A tyrosine at the end of a helix, beside a tryptophan and several acidic side chains, is the landmark of this site on a DUF5659 domain-containing protein from the Microgenomates group.

Target: MQNSDGESMKNIMPQEYKTKDLGESAALICKSARLLRLERQFDFFWFVFSDKKFCQKITDDYWYGELLVNAKSYQNALRTLKDRLFAQNQ

Starting 92-residue minibinder: SEEKKEELIRLFRQALRLLDRVDSGKIDDIRARRAVKRLAERFYDLFGDGEPIDFPESEDASAKELVEAFLDKLKEKMKESGDEELIKALDQ

Predicted starting complex, target first:
Amino acid sequence: MQNSDGESMKNIMPQEYKTKDLGESAALICKSARLLRLERQFDFFWFVFSDKKFCQKITDDYWYGELLVNAKSYQNALRTLKDRLFAQNQ
Amino acid sequence: SEEKKEELIRLFRQALRLLDRVDSGKIDDIRARRAVKRLAERFYDLFGDGEPIDFPESEDASAKELVEAFLDKLKEKMKESGDEELIKALDQ
Repeated sequence: MQNSDGESMKNIMPQEYKTKDLGESAALICKSARLLRLERQFDFFWFVFSDKKFCQKITDDYWYGELLVNAKSYQNALRTLKDRLFAQNQ
Repeated sequence: SEEKKEELIRLFRQALRLLDRVDSGKIDDIRARRAVKRLAERFYDLFGDGEPIDFPESEDASAKELVEAFLDKLKEKMKESGDEELIKALDQ
């Protein structure tokens, strides 16, 4: 490959997970996913989280299964995300 | 590409999971419809620069009918690929 074979195989690092959905993002936060940043896309923002596979397991349950979260934690996560969106719109 | 193939397999498995929940009554119609719409949006993002999925928009269509229609289109796309990994995923 471009680098040594060992380095190429070790570059299989956890990829980032992106979503524009506020509710999904709050659920991810409740499950301790790490929000890295917001990325602007024309008329909306991506919420970008670390560890794509970890996030995918949570979001799979959120959308297509059952995901249990503490209600107060979820409300707090939603408020935090809304505050971050407001700050990015300056 | 490999990323599109991985995502397509993921979409298929998620649609199957959703159908199972709809069939078992473990998810209400409103939530199921939202979930199907999310799946279709993701599919469109992969393939739909100008060709959205022709999805039944009828308020009379049940969530089960919508999930089944999406699964049919997804299976068709996976079969047309000729990719062994995608075809193997259909055997679930």

Structures and outcomes here come from computation, with no affinity measured. That tyrosine, target Tyr64, meets the binder's first and second helices. Each mutant is made from the best binder so far, the parent, and compared with it.

In helix 1, p.Arg10Asn replaces an arginine resting on target Gln56. Interaction with the target is predicted to be about unchanged, so the parent stays. Asparagine only grazes Gln56, suggesting that this contact contributes little.

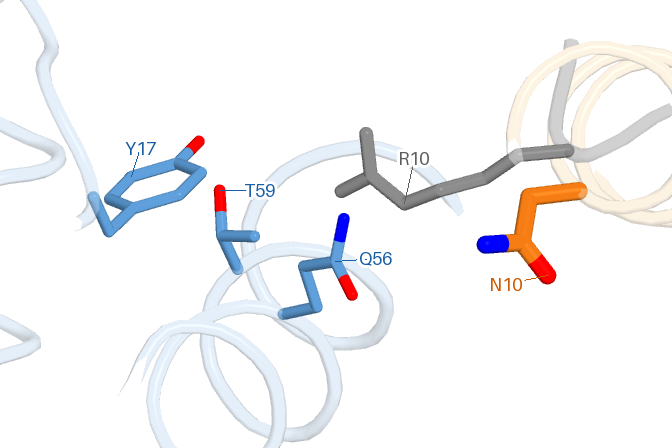
The p.Arg10Asn swap, old side chain gray and new orange, with target Tyr17, Gln56 and Thr59 in blue. In every panel, a dashed line is a polar contact in that particular model; the text follows the consensus of the predictions, so the two can differ.

In helix 2, p.Leu39Ile+p.Glu41Gly changes a leucine lying against target Tyr64 and a glutamate skimming target Lys20. The prediction is a looser binder, with no reliable placement. Isoleucine's branching may fit poorly, or glycine may weaken the helix; the pair cannot separate these.

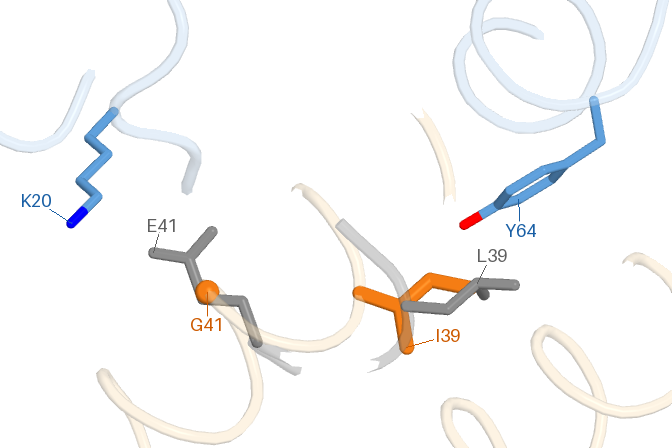
Swaps p.Leu39Ile+p.Glu41Gly with target Lys20 and Tyr64.

The swap p.Ala35Ser adds a hydroxyl to a helix 2 alanine touching target Tyr64. Against the parent, it loses on predicted affinity. No convincing complex emerges, perhaps because the hydroxyl is crowded or lacks a partner beside the ring.

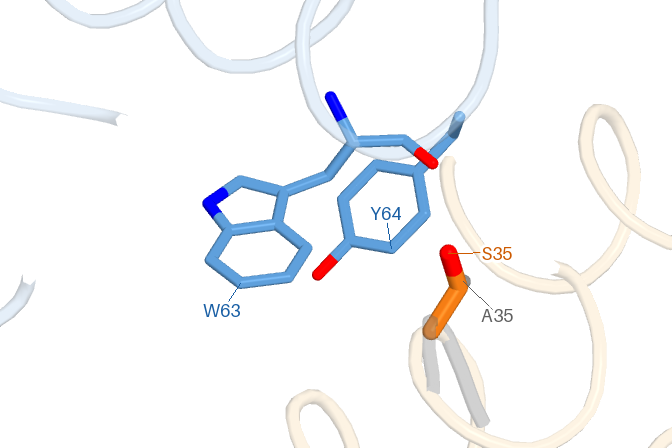
Mutant p.Ala35Ser overlaid on the parent's pose, with target Trp63 and Tyr64.

With p.Arg17Gln, the helix 1 arginine being replaced contacts target Tyr64 and forms salt bridges to target Asp60 and Asp61. Binding is disfavoured in the model, and the docking becomes uncertain. Glutamine is shorter and neutral, so it probably serves this acidic patch poorly.

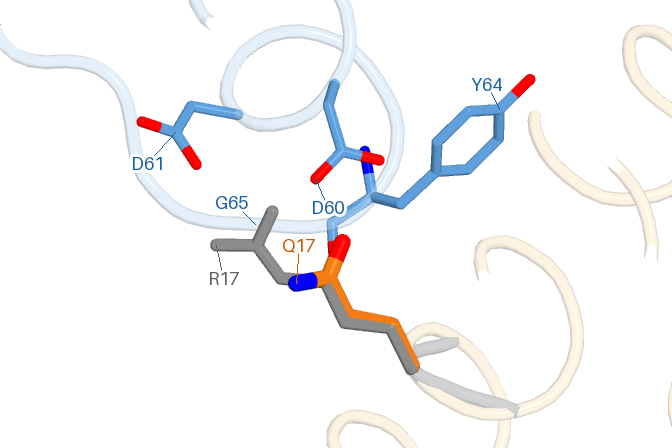
Mutant p.Arg17Gln overlaid on the parent's pose, with target Asp60, Asp61 and Tyr64.

Next, p.Gln14Asn shortens a helix 1 amide that hydrogen-bonds to target Asp60 and leans on target Tyr64. The binder is predicted to be tighter and becomes the parent. Asn14 keeps these contacts and also nestles against Asp60, so the shorter amide may seat the helix better. Binder Glu3, Glu7 and Arg10 gain contacts with target Lys52, Gln56 and Asp60, respectively, although binder Arg17 loses its Asp60 bridge and binder Arg42 its hydrogen bond to Tyr64.

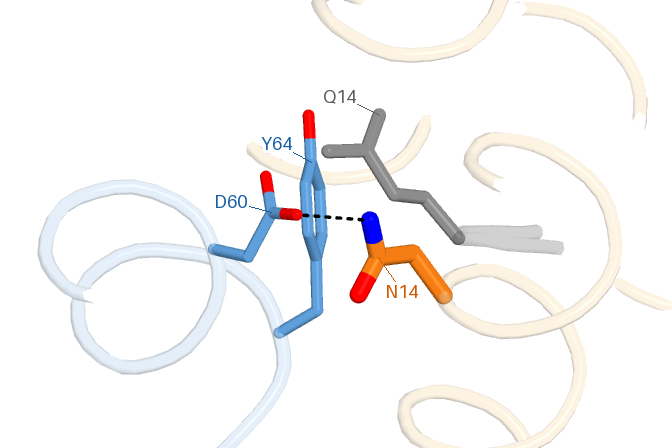
Swap p.Gln14Asn with target Asp60 and Tyr64.

In helix 3, p.Leu66Ala trims a leucine with no lasting target contact. It ties on predicted affinity and is not kept. Alanine makes no lasting contact either, as expected away from the interface.

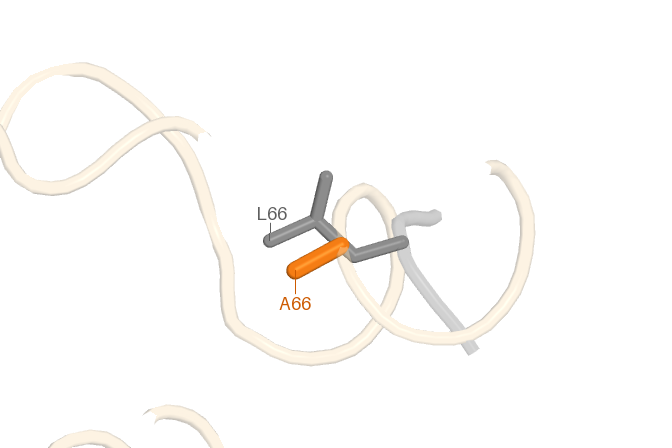
Swap p.Leu66Ala, with no target residue near enough to draw.

The swap p.Ala35Met puts a long side chain where alanine meets target Tyr64. Predicted interaction is strongly disfavoured, with no dependable pose. Together with serine, this suggests room for little more than a methyl group.

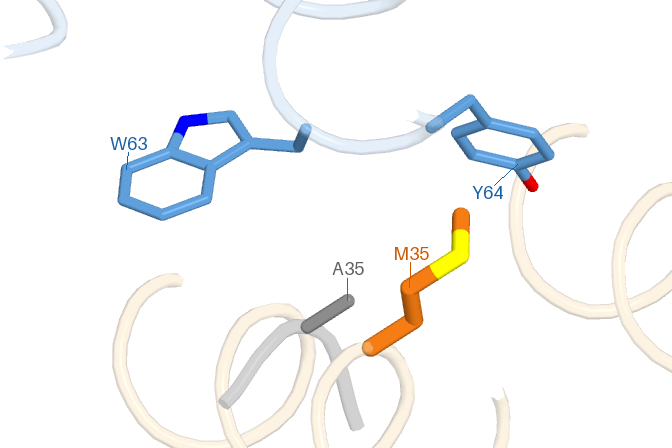
Swap p.Ala35Met beside target Trp63 and Tyr64.

With p.Arg10Ala, the outgoing arginine now lies along target Gln56 and Asp60, forming a salt bridge to the latter. Modelled binding is on par with the parent, which stays. Alanine holds no contact, and binder Glu6 loses its bridge to target Lys53, so these interactions appear dispensable here.

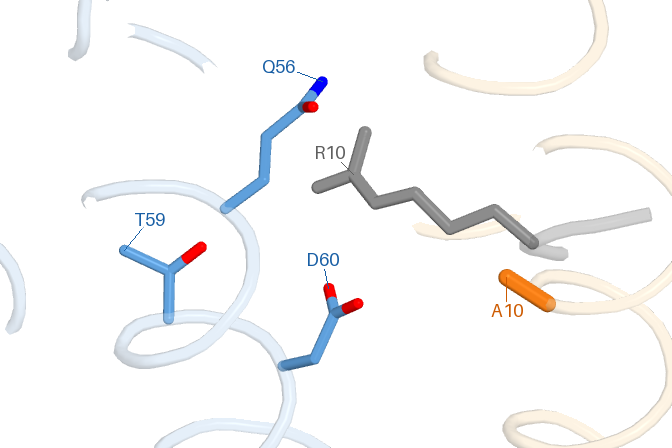
Swap p.Arg10Ala with target Gln56, Thr59 and Asp60.

The mutant p.Leu39Trp exchanges the leucine on target Tyr64 for an aromatic residue. It loses heavily on predicted affinity and cannot be placed reliably. The indole is probably too large for a space that suits leucine's shape.

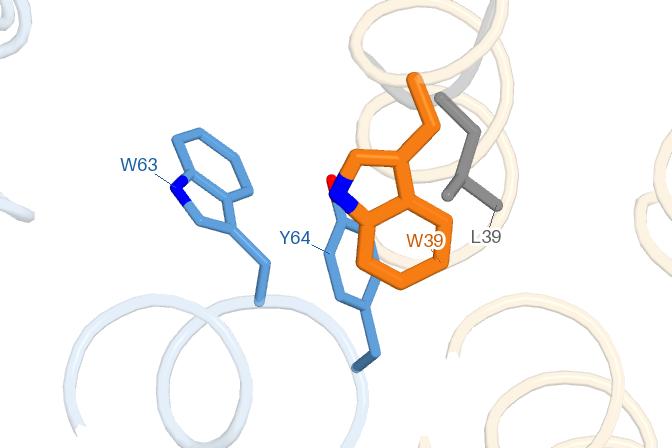
Mutant p.Leu39Trp overlaid on the parent's pose, with target Trp63 and Tyr64.

In p.Arg17Phe, a ring replaces the arginine paired with target Asp61. Computed binding is strongly disfavoured, and the arrangement is unresolved. Both polar and hydrophobic neutral replacements fare badly here, pointing to a need for arginine's charge, reach or both.

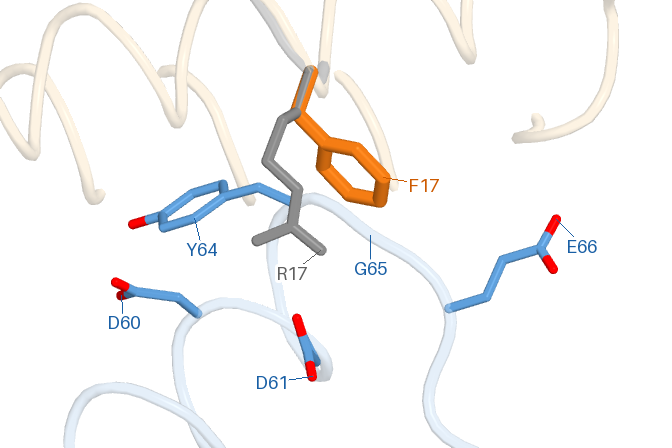
Mutant p.Arg17Phe overlaid on the parent's pose, with target Asp60, Asp61 and Tyr64.

The swap p.Arg10Lys retains the positive charge at the position touching target Gln56 and Asp60. The binder is expected to be looser than the parent. Lysine finds no stable partner, and binder Glu3, Glu6 and Glu7 lose their links to target Lys52, Lys53 and Gln56. Since alanine is tolerated, this wider loss may matter more than arginine's own contacts.

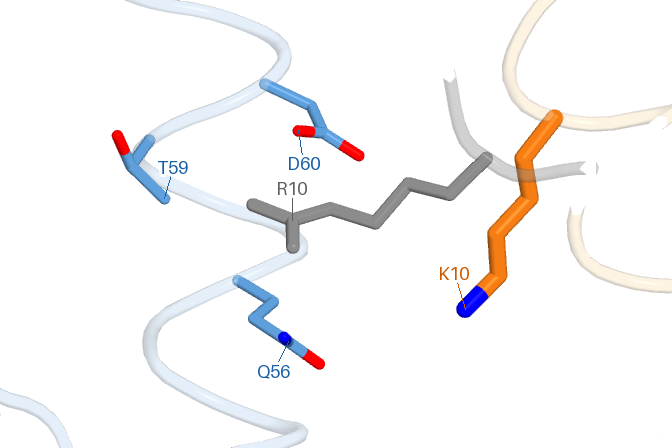
Swap p.Arg10Lys with target Gln56, Thr59 and Asp60.

With p.Leu39Met, an unbranched chain replaces the leucine against target Tyr64. The mutant loses on predicted affinity. Methionine still touches the ring, and binder Arg21 and Arg31 gain bridges to target Glu66, but binder Glu6, Arg21 and Arg34 lose bonds to target Lys53, Gly65 and Asp21, respectively. Shape seems to matter beyond hydrophobicity.

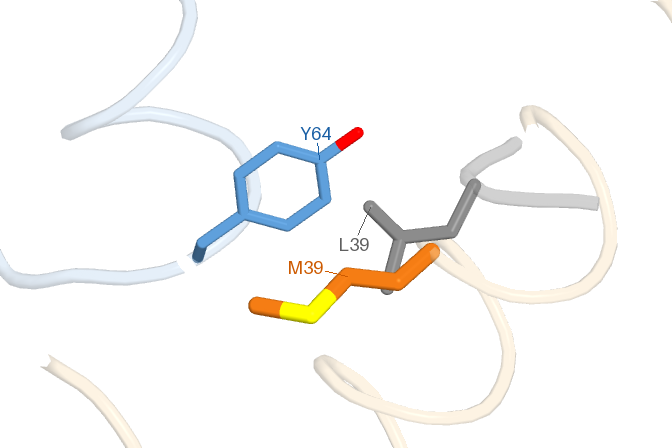
Swap p.Leu39Met with target Tyr64.

The pair p.Leu18Ala+p.Lys26Glu alters a helix 1 leucine grazing target Tyr64 and a loop lysine grazing target Glu66. Interaction is predicted to be disfavoured. Neither new residue holds a contact, and the binder shifts, rearranging its salt bridges. Lost hydrophobic cover or repulsion from Glu66 could be responsible.

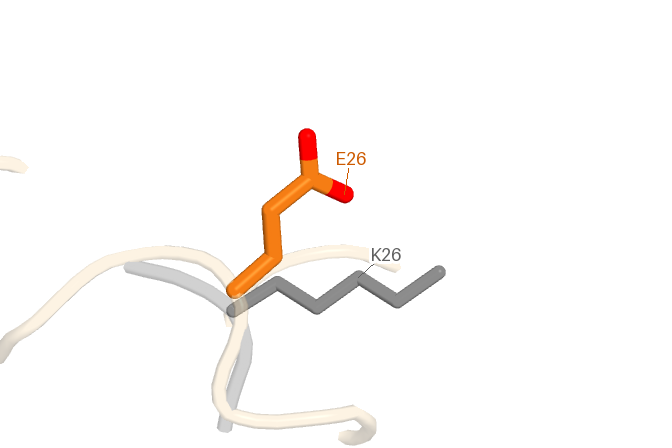
Swap p.Lys26Glu, with the parent overlaid on the new pose and no target residue near enough to draw.

In p.Asn14Leu+p.Arg34Asn, the old asparagine contacts target Asp60 and Tyr64, while the helix 2 arginine bridges to target Asp21 and rests on target Trp63. The predicted binder is looser and docks differently. Leu14 meets target Asp60, Trp63 and Tyr64, with a backbone hydrogen bond to the last, while Asn34 only brushes target Glu66. Losing either original polar interaction could explain this.

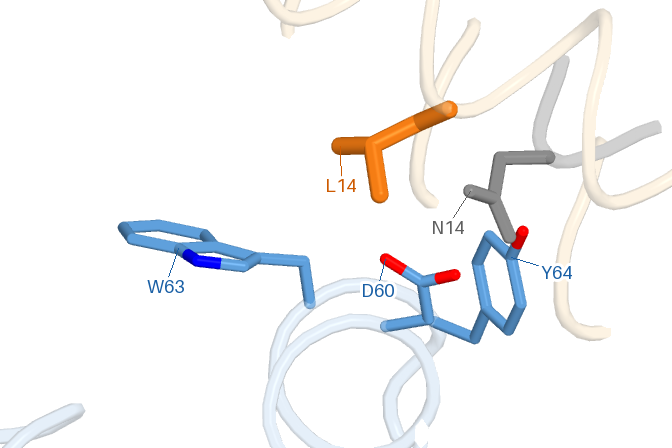
Swap p.Asn14Leu with target Asp60, Trp63 and Tyr64.

The swap p.Arg38Lys changes a helix 2 arginine that hydrogen-bonds to target Tyr17, bridges to target Glu24 and lies on target Trp63. It wins on predicted affinity and becomes the parent. Lysine keeps the Glu24 and Trp63 contacts, and binder Arg42 regains its bond to target Tyr64. The slimmer charged tip may fit more easily among these rings.

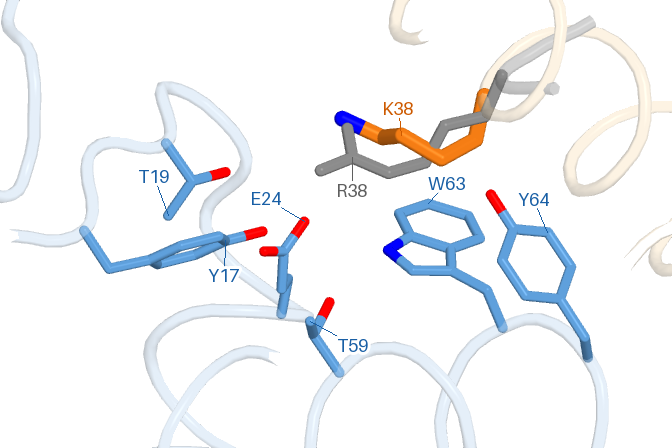
Swap p.Arg38Lys with target Tyr17, Glu24, Trp63 and Tyr64.

The pair p.Phe12Leu+p.Arg42Ser changes a helix 1 phenylalanine without lasting target contact and a helix 2 arginine that hydrogen-bonds to target Tyr17, Thr59 and Tyr64 and bridges to target Glu24 and Asp60. Predicted interaction is favoured, and both swaps carry forward. Neither new residue engages the target steadily, but binder Leu18 settles on Tyr64 and binder Lys38 bonds to Tyr17. Removing arginine may relieve crowding, or Leu12 may adjust the binder's packing; neither can take sole credit.

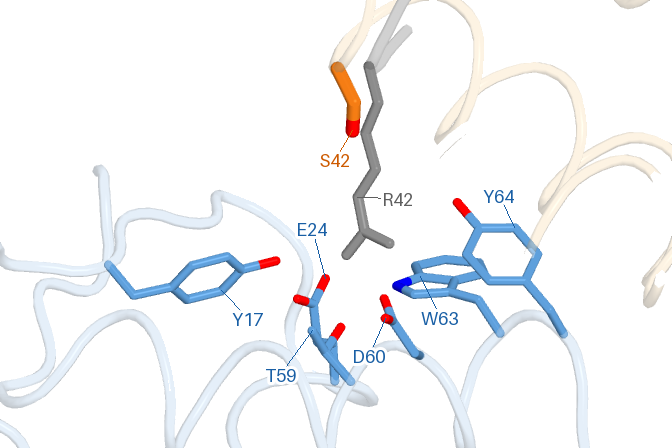
Swap p.Arg42Ser with target Tyr17, Glu24, Thr59, Asp60 and Tyr64.

With p.Arg10His, an imidazole replaces the arginine touching target Gln56 and bridging to target Asp60. Modelled binding is looser than the parent's. Histidine touches both, with a hydrogen bond in place of the bridge, while binder Asn14 loses its packing against Asp60 and binder Leu39 its backbone hydrogen bond to target Tyr64. Given the neutral replacements tolerated earlier, these disturbances are a likelier cause than lost charge.

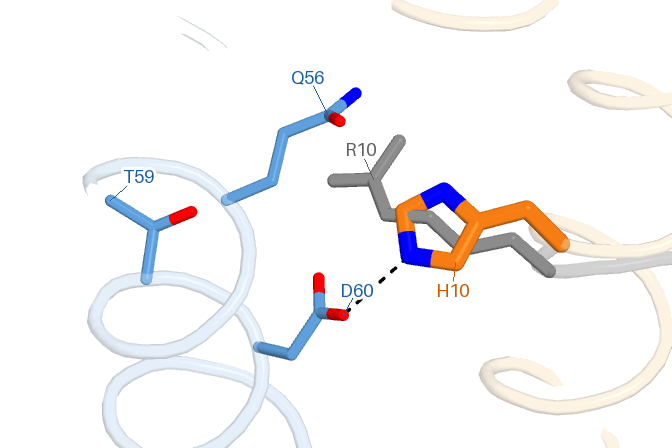
Swap p.Arg10His with target Gln56, Thr59 and Asp60.

The best design overall is p.Phe12Leu+p.Gln14Asn+p.Arg38Lys+p.Arg42Ser, predicted to bind far better than the start, with a confidently modelled interface.

Final sequence: SEEKKEELIRLLRNALRLLDRVDSGKIDDIRARRAVKKLAESFYDLFGDGEPIDFPESEDASAKELVEAFLDKLKEKMKESGDEELIKALDQ

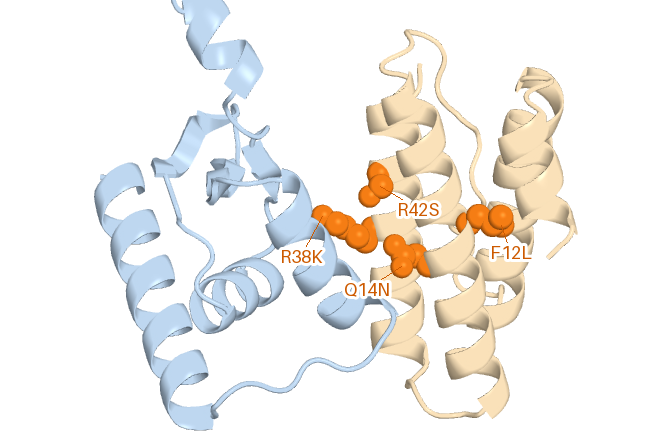
The final complex, target pale blue and binder pale orange, with side chains that differ from the start as orange spheres.

The predictions favour a binder that fits closely around target Trp63 and Tyr64, with a tiny side chain at binder position 35 and leucine at 39, probably helped by Leu18. Around that centre, they favour a short amide at 14 for target Asp60, arginine at 17 for target Asp61, and lysine at 38 for target Glu24 and Tyr17. Binder Arg21 and Arg34 also reach the target's Gly65 backbone and Asp21, though neither is tested alone.

Binder position 10 tolerates asparagine or alanine in the parents tested, but lysine and histidine cost predicted affinity. Position 42 can do without its well-connected arginine, at least alongside Leu12. The models argue most strongly against adding bulk at 35 or 39 and against replacing the arginine at 17 with a neutral residue, especially phenylalanine.